Engineer: This site on the exodeoxyribonuclease VII large subunit from Duncaniella mixes aromatic rings, small polar side chains and arginines. How does a minibinder cover the rings while giving the polar groups partners to replace water?

The target is MSSSSAITLEEFTSRIAGAVNGAPGLAGIWVVAETSDVRRSGHCYLELVQKHPVTGDPVARLRGTIWRGTFAQIDMKFSEATGQRLESGMKVMVRVTASFHPAYGLSANITDIDPSYTIGDLMRRRLEILNRLRAEGIINLNREVEW

The 94-residue starting binder is GLEDFKRLLARLEELRRAGDAKGFIELARSFLRANPDMAAAFKDYEGFDPFDMLDDLEDLDDEEDLEISMKTALTALTGFYYAQKQKAERAAAQ

The predicted pose of the binder on its target:
């Protein structure tokens, strides 16, 4: 077979870029994930991670960017609703647009947040802690203590 | 149009490789000012103002942060380019 049938890596990654960028279902989409490695250096850079609920192993990850002006709006909205600034280790629902660059890879741009998801997660975790304390007998040892 | 934007991306990549962040920012800003329809379309697609992105880069003084931010900007600009190219190709196929 002729070597002229082969394509360059640049051509192949350009085809990937054409398939990803502007694709239906990859722009302006709400995604649930955990924040990791949040870094503020002009912009906010982070990793979005989904962990297996039992093993804790990562099942998905995607690097993300929140541009400085957008971050100010997102952080204010998030802190007003949750009482916390956006940091690493938080479960969030964020609005993302995927971008693929042939040389720099895949990333997400984050443009909005829905704090309701985080509030729901915090309440669920509080209930789990209370249930664990009851199962360990700590609540039974002091019946006047409220949680 | 799109061919001019493609040439912009190539020139921005050259400036990034040279470590010329000032040149990168000036060229991108000048292009977007000369092409306000594309700047507006970028904002609609990406959800942020491209001029704010460039202002943010201009405020950075650490070489590593500048390098990362230029690559990030190129990724967003490239995503926009391919989205617009697909839109044009779909329109032409009718």
């Amino acid at each position: 077979m002729s070597s002229s049938s082969a394509i360059t890596l640049e051509e192949f990654t350009s085809r990937i870029a054409g398939a990803v960028n502007g694709a239906p279902g990859l722009a302006g989409i709400w995604v649930v994930a955990e924040t990791s490695d949040v870094r503020r250096s002009g912009h906010c850079y982070l990793e979005l991670v989904q962990k297996h609920p039992v093993t804790g192993d990562p099942v998905a990850r995607l690097r993300g960017t929140i541009w400085r002006g957008t971050f100010a709006q997102i952080d204010m909205k998030f802190s007003e609703a949750t009482g916390q600034r956006l940091e690493s280790g938080m479960k969030v629902m964020v609005r993302v647009t995927a971008s693929f660059h042939p040389a720099y890879g895949l990333s997400a741009n984050i443009t909005d947040i829905d704090p309701s998801y985080t509030i729901g997660d915090l309440m669920r975790r509080r209930l789990e802690i209370l249930n664990r304390l009851r199962a360990e007998g700590i609540i039974n040892l002091n019946r006047e203590v409220e949680w | 149009g799109l061919e001019d934007f493609k040439r912009l991306l190539a020139r921005l990549e050259e400036l990034r490789r040279a470590g010329d962040a000032k040149g990168f920012i000036e060229l991108a800003r000048s292009f977007l000012r000369a092409n306000p329809d594309m700047a507006a379309a970028f904002k609609d697609y990406e959800g942020f103002d491209p001029f704010d992105m460039l202002d943010d880069l201009e405020d950075l003084d650490d070489e590593e942060d500048l390098e990362i931010s230029m690559k990030t900007a190129l990724t967003a600009l490239t995503g926009f380019y391919y989205a617009q190219k697909q839109k044009a190709e779909r329109a032409a196929a009718q």

Analyst: It lays helix 5 across the target's strands, with helices 1, 3 and 4 adding contacts. Every structure and outcome here is computed rather than measured, with effects judged by comparing modelled interfaces. Each mutant is built on, and compared with, the best design so far, the template.

Engineer: Binder K71, in helix 5, rests against target Y104. What does K71→F do?

Analyst: Predicted affinity falls sharply. No reliable binding arrangement emerges, so there are no new contacts to read. Lysine's flexible chain or positive charge may suit the tyrosine better than a rigid ring does.

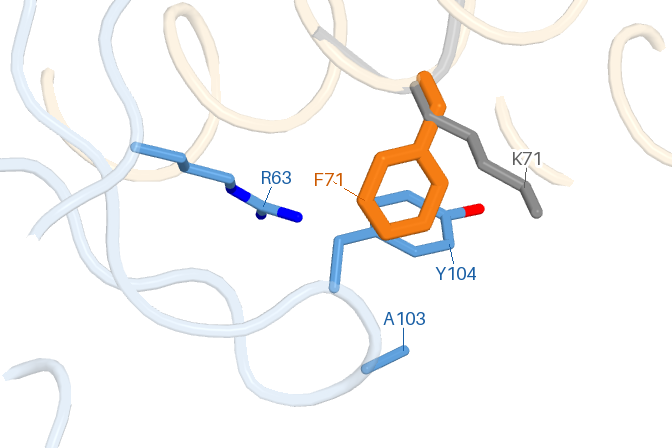
K71→F is laid onto the template's pose near target R63, A103 and Y104, with the old side chain gray, the new one orange and the target's residues blue. Each close-up shows one of several predicted models, with close polar atoms joined by dashes; the text counts only contacts that most of the models share.

Engineer: Binder E13, in helix 1, hydrogen-bonds to target Y104, while T75, in helix 5, sits against target S99 and H101. What about E13→D with T75→A?

Analyst: The pair is computed to be very unfavorable, and the binder's placement becomes uncertain. Either shortened side chain might fail to reach its partners.

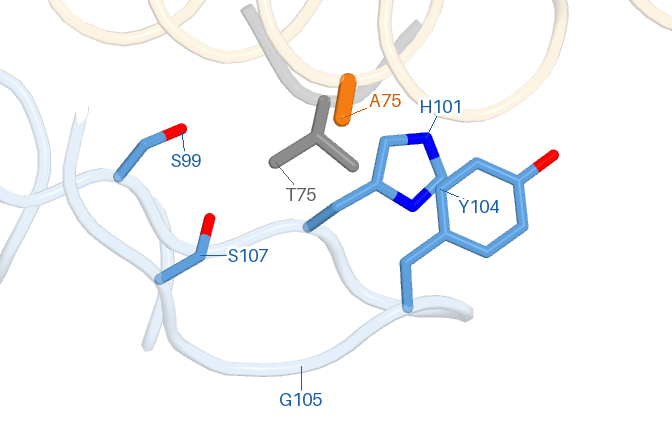
T75→A is shown with target S99, H101 and Y104.

Engineer: And M53→Y with A83→T? Binder M53, in helix 4, contacts target W67, and A83, in helix 5, just grazes target N21 and G22.

Analyst: Predicted affinity falls. Y53 reaches target H43 as well as W67, and T83 meets target G22. However, binder D56 loses its contact with H43 and its hydrogen bond to the target R68 backbone, so the added bulk may displace useful neighbors.

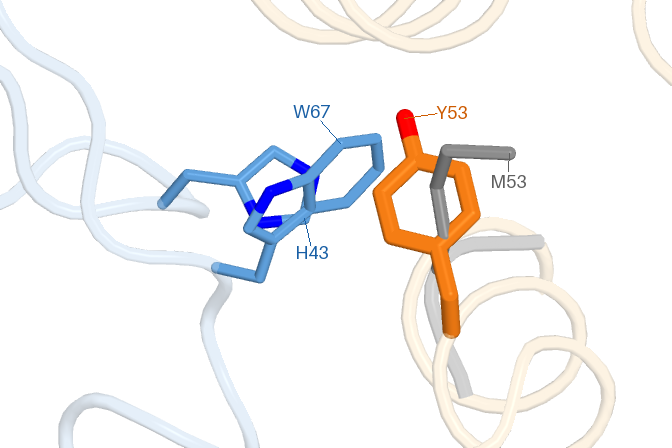
M53→Y is shown beside target H43 and W67.

Engineer: Back at the lysine against target Y104, how does K71→L fare?

Analyst: Predicted affinity drops steeply, without a dependable model of the complex. Both aromatic and aliphatic replacements fare badly, suggesting that hydrophobicity alone cannot stand in for lysine.

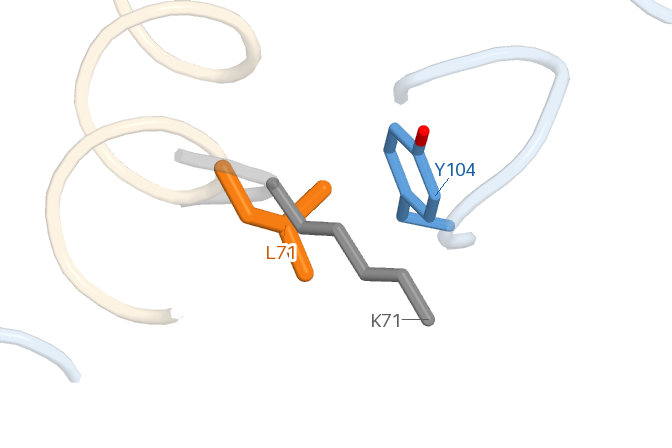
K71→L appears next to target Y104.

Engineer: The binder's Y45, in helix 3, touches target G22 and T97 and hydrogen-bonds to the G22 backbone. Suppose Y45→Q comes with M53→W, beside target W67?

Analyst: That is computed to be strongly unfavorable, and no convincing placement appears. Losing the tyrosine's broad face, crowding W67, or both could be responsible.

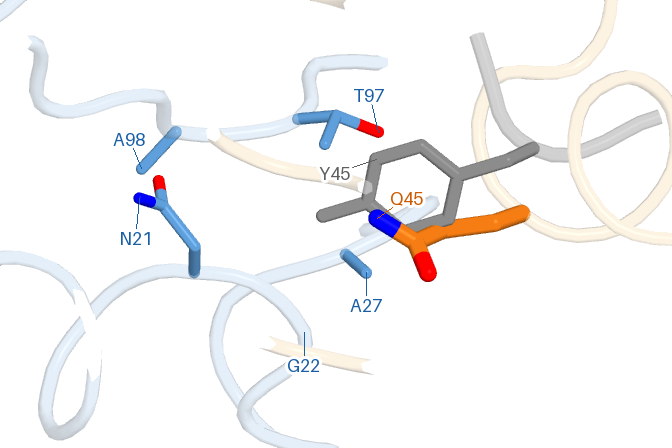
Binder Y45→Q is shown with target G22, A27 and T97.

Engineer: Binder E46, also in helix 3, makes a backbone hydrogen bond to target N109. What follows from E46→Q?

Analyst: Predicted affinity rises greatly, and this mutant becomes the template. Q46 hydrogen-bonds to target S99. Glutamine is about glutamate's size but is neutral and can donate hydrogen bonds, so it probably costs less to bury against these uncharged strand residues.

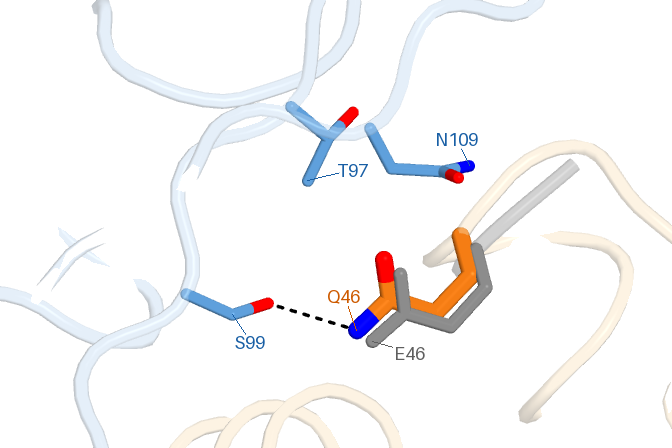
E46→Q is drawn with target T97, S99 and N109.

Engineer: In helix 5, binder Y82 lies against target A17, G18 and N21, and R90 skims target G22. What about Y82→F with R90→H?

Analyst: Predicted affinity holds steady, so the template stays. F82 keeps A17 and N21, while H90 has no lasting target contact. Neither the hydroxyl nor the arginine seems essential.

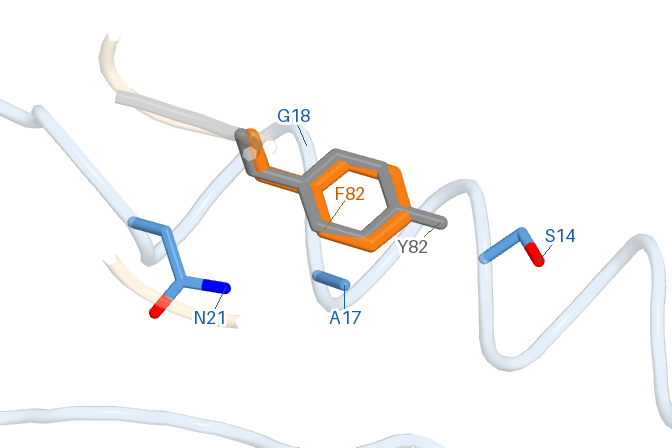
Y82→F is shown near target A17, G18 and N21.

Engineer: On that helix, binder I68 touches the target's Y45, and Q86 hydrogen-bonds to the target G18 backbone. How do I68→Y and Q86→K do together?

Analyst: They are computed to be favorable, and both join Q46 in the template. Y68 keeps the contact with target Y45, while K86 bonds to the backbones of target G18 and N21 and touches G22. Elsewhere, binder D65 trades a hydrogen bond to target S41 for a salt bridge with R39. Ring against ring and lysine against carbonyls are both plausible gains, but their contributions cannot be separated.

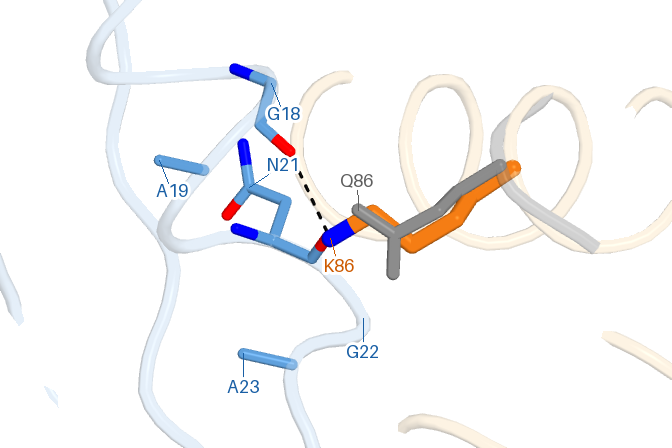
Q86→K appears with target G18, N21 and G22.

Engineer: Binder L60, in a loop, now touches target H43, and T75 fits against target S99, F100 and H101. What of L60→W with T75→H?

Analyst: Predicted affinity falls a long way. W60 spreads over target S41, G42 and H43, and H75 hydrogen-bonds to the target backbone at S99, H101 and G105. Yet binder Q46 loses its bond to S99, and binder R16 and D56 lose packing against target Y104 and W67, respectively. The larger residues may make their contacts at the expense of the wider fit.

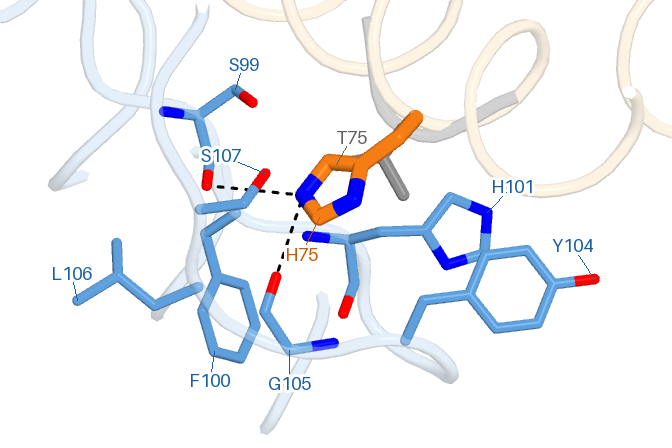
T75→H is drawn among target S99, F100, H101 and G105.

Engineer: Binder G47, in a loop, only brushes target T70 and T111. What if G47→L accompanies M53→I, at the contact with target W67?

Analyst: The combination is computed to be highly unfavorable. L47 reaches target R95 and T111, and I53 still meets W67, but binder D56 loses W67 and its salt bridge with target R68. The loop may need glycine's flexibility, or branched isoleucine may shift helix 4.

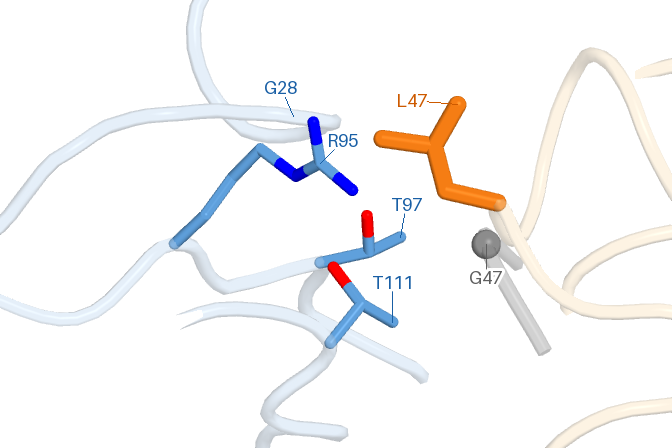
G47→L is shown with target R95 and T111.

Engineer: Returning to the binder ring over target A17, G18 and N21, what does Y82→W do?

Analyst: Predicted affinity is essentially unchanged, and the template keeps tyrosine. W82 covers the same residues. Together with the phenylalanine mutant, this suggests that the patch accepts various aromatic rings.

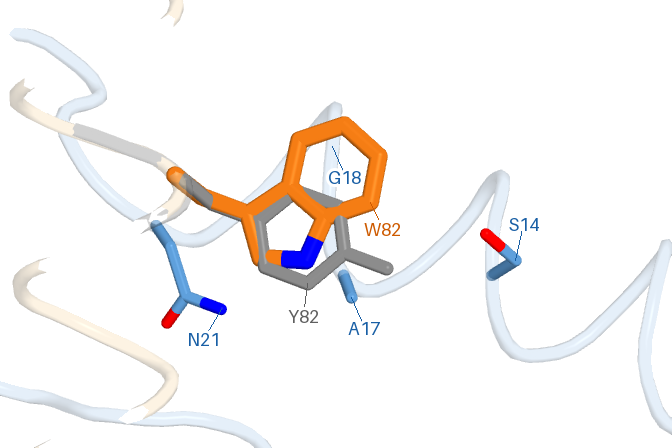
Y82→W appears beside target A17, G18 and N21.

Engineer: Binder T72, in helix 5, nestles against target T65 and W67, and K86 bonds to the target backbone at G18 and N21. And T72→Y with K86→W?

Analyst: There is a large fall in predicted affinity. Y72 adds contacts with target Y45 and R63, but W86 loses the backbone bonds and scarcely reaches target G22. Binder D65 also loses its salt bridge with target R39. Lost polar contacts or crowding at 72 could explain it.

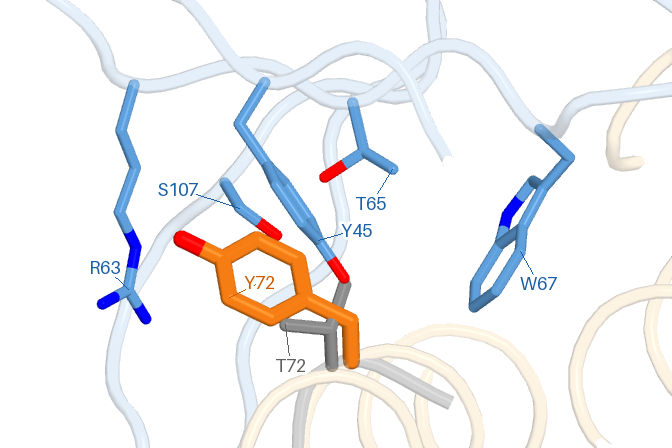
T72→Y is drawn with target Y45, R63, T65 and W67.

Engineer: What about L60→K, where the binder's leucine touches target H43?

Analyst: The computed effect is neutral, and the change is not kept. K60 retains the contact and adds a hydrogen bond to H43, which perhaps only replaces one with water.

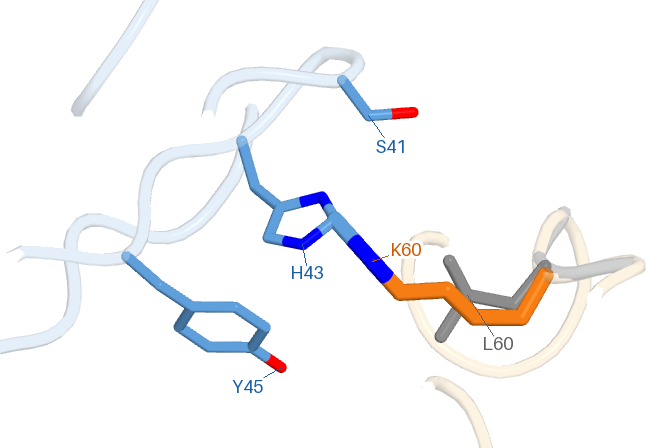
L60→K is shown near target S41, H43 and Y45.

Engineer: Binder D55, in helix 4, lies against target R68. How does D55→E compare?

Analyst: Predicted affinity stays level, and D55 remains. E55 forms a salt bridge with R68, but that arginine already has acidic binder partners, so another may add little.

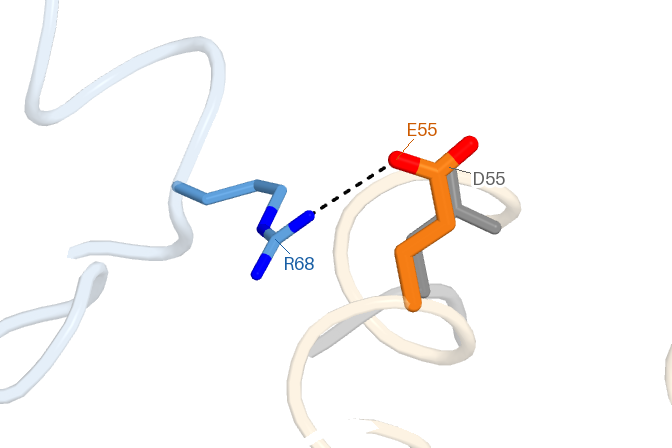
D55→E appears with target R68.

Engineer: Binder E13 now hydrogen-bonds to target H101 and Y104 and leans on the tyrosine, while A83 hardly reaches target N21 and G22. What happens with E13→D and A83→D?

Analyst: Predicted affinity is about the same, so neither is adopted. D13 keeps only the bond to Y104, and D83 touches G22. This tolerance points to T75→A as the likelier cause of the earlier loss with E13→D, though the template and accompanying change differ.

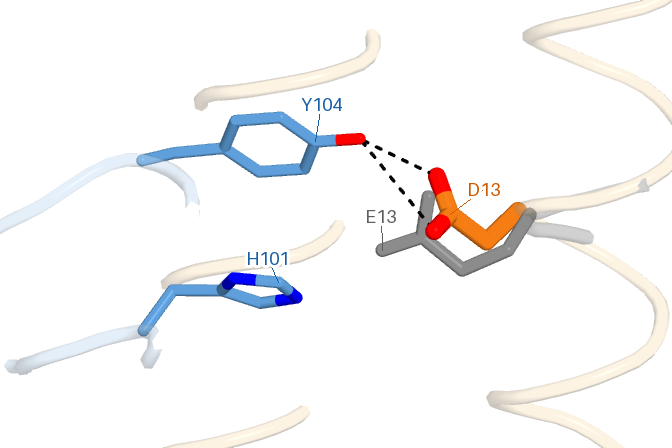
E13→D is drawn beside target H101 and Y104.

Engineer: Which design comes out best overall?

Analyst: The template carrying E46→Q, I68→Y and Q86→K, with a confidently modelled interface and predicted affinity far above the start. Its sequence is GLEDFKRLLARLEELRRAGDAKGFIELARSFLRANPDMAAAFKDYQGFDPFDMLDDLEDLDDEEDLEYSMKTALTALTGFYYAQKKKAERAAAQ

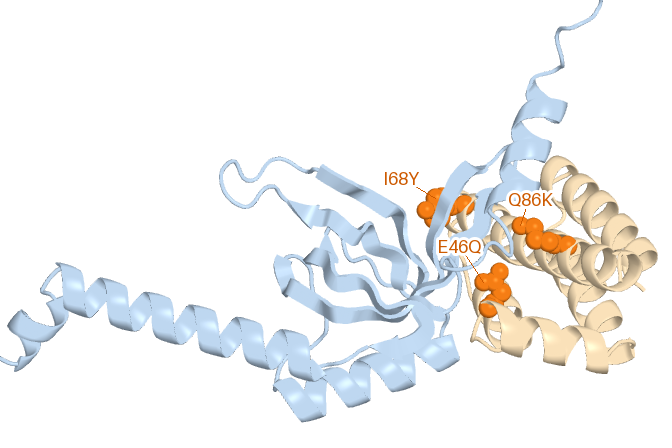
The final complex shows the target in pale blue and the binder in pale orange, with E46→Q, I68→Y and Q86→K as orange spheres.

Engineer: So what does this target want from a binder?

Analyst: The predictions most clearly favor a neutral amide at binder 46, facing target S99 and N109, and lysine at 71, against target Y104. They also favor tyrosine at 68 together with lysine at 86. The best design keeps compact threonines at 72 and 75 against the strands, Y45 beside target G22, methionine at 53 on target W67, and acidic D56, D59 and D65 toward the target's arginines. Position 82 accepts any of the rings tried, and 13 appears to accept either acid.

The predictions argue against hydrophobic replacements at 71 and, less certainly because those changes come in pairs, against bulky residues at 47, 72 and 75 or replacing M53. Extra contacts are not expected to help when they disturb the hydrogen bonds and salt bridges already there.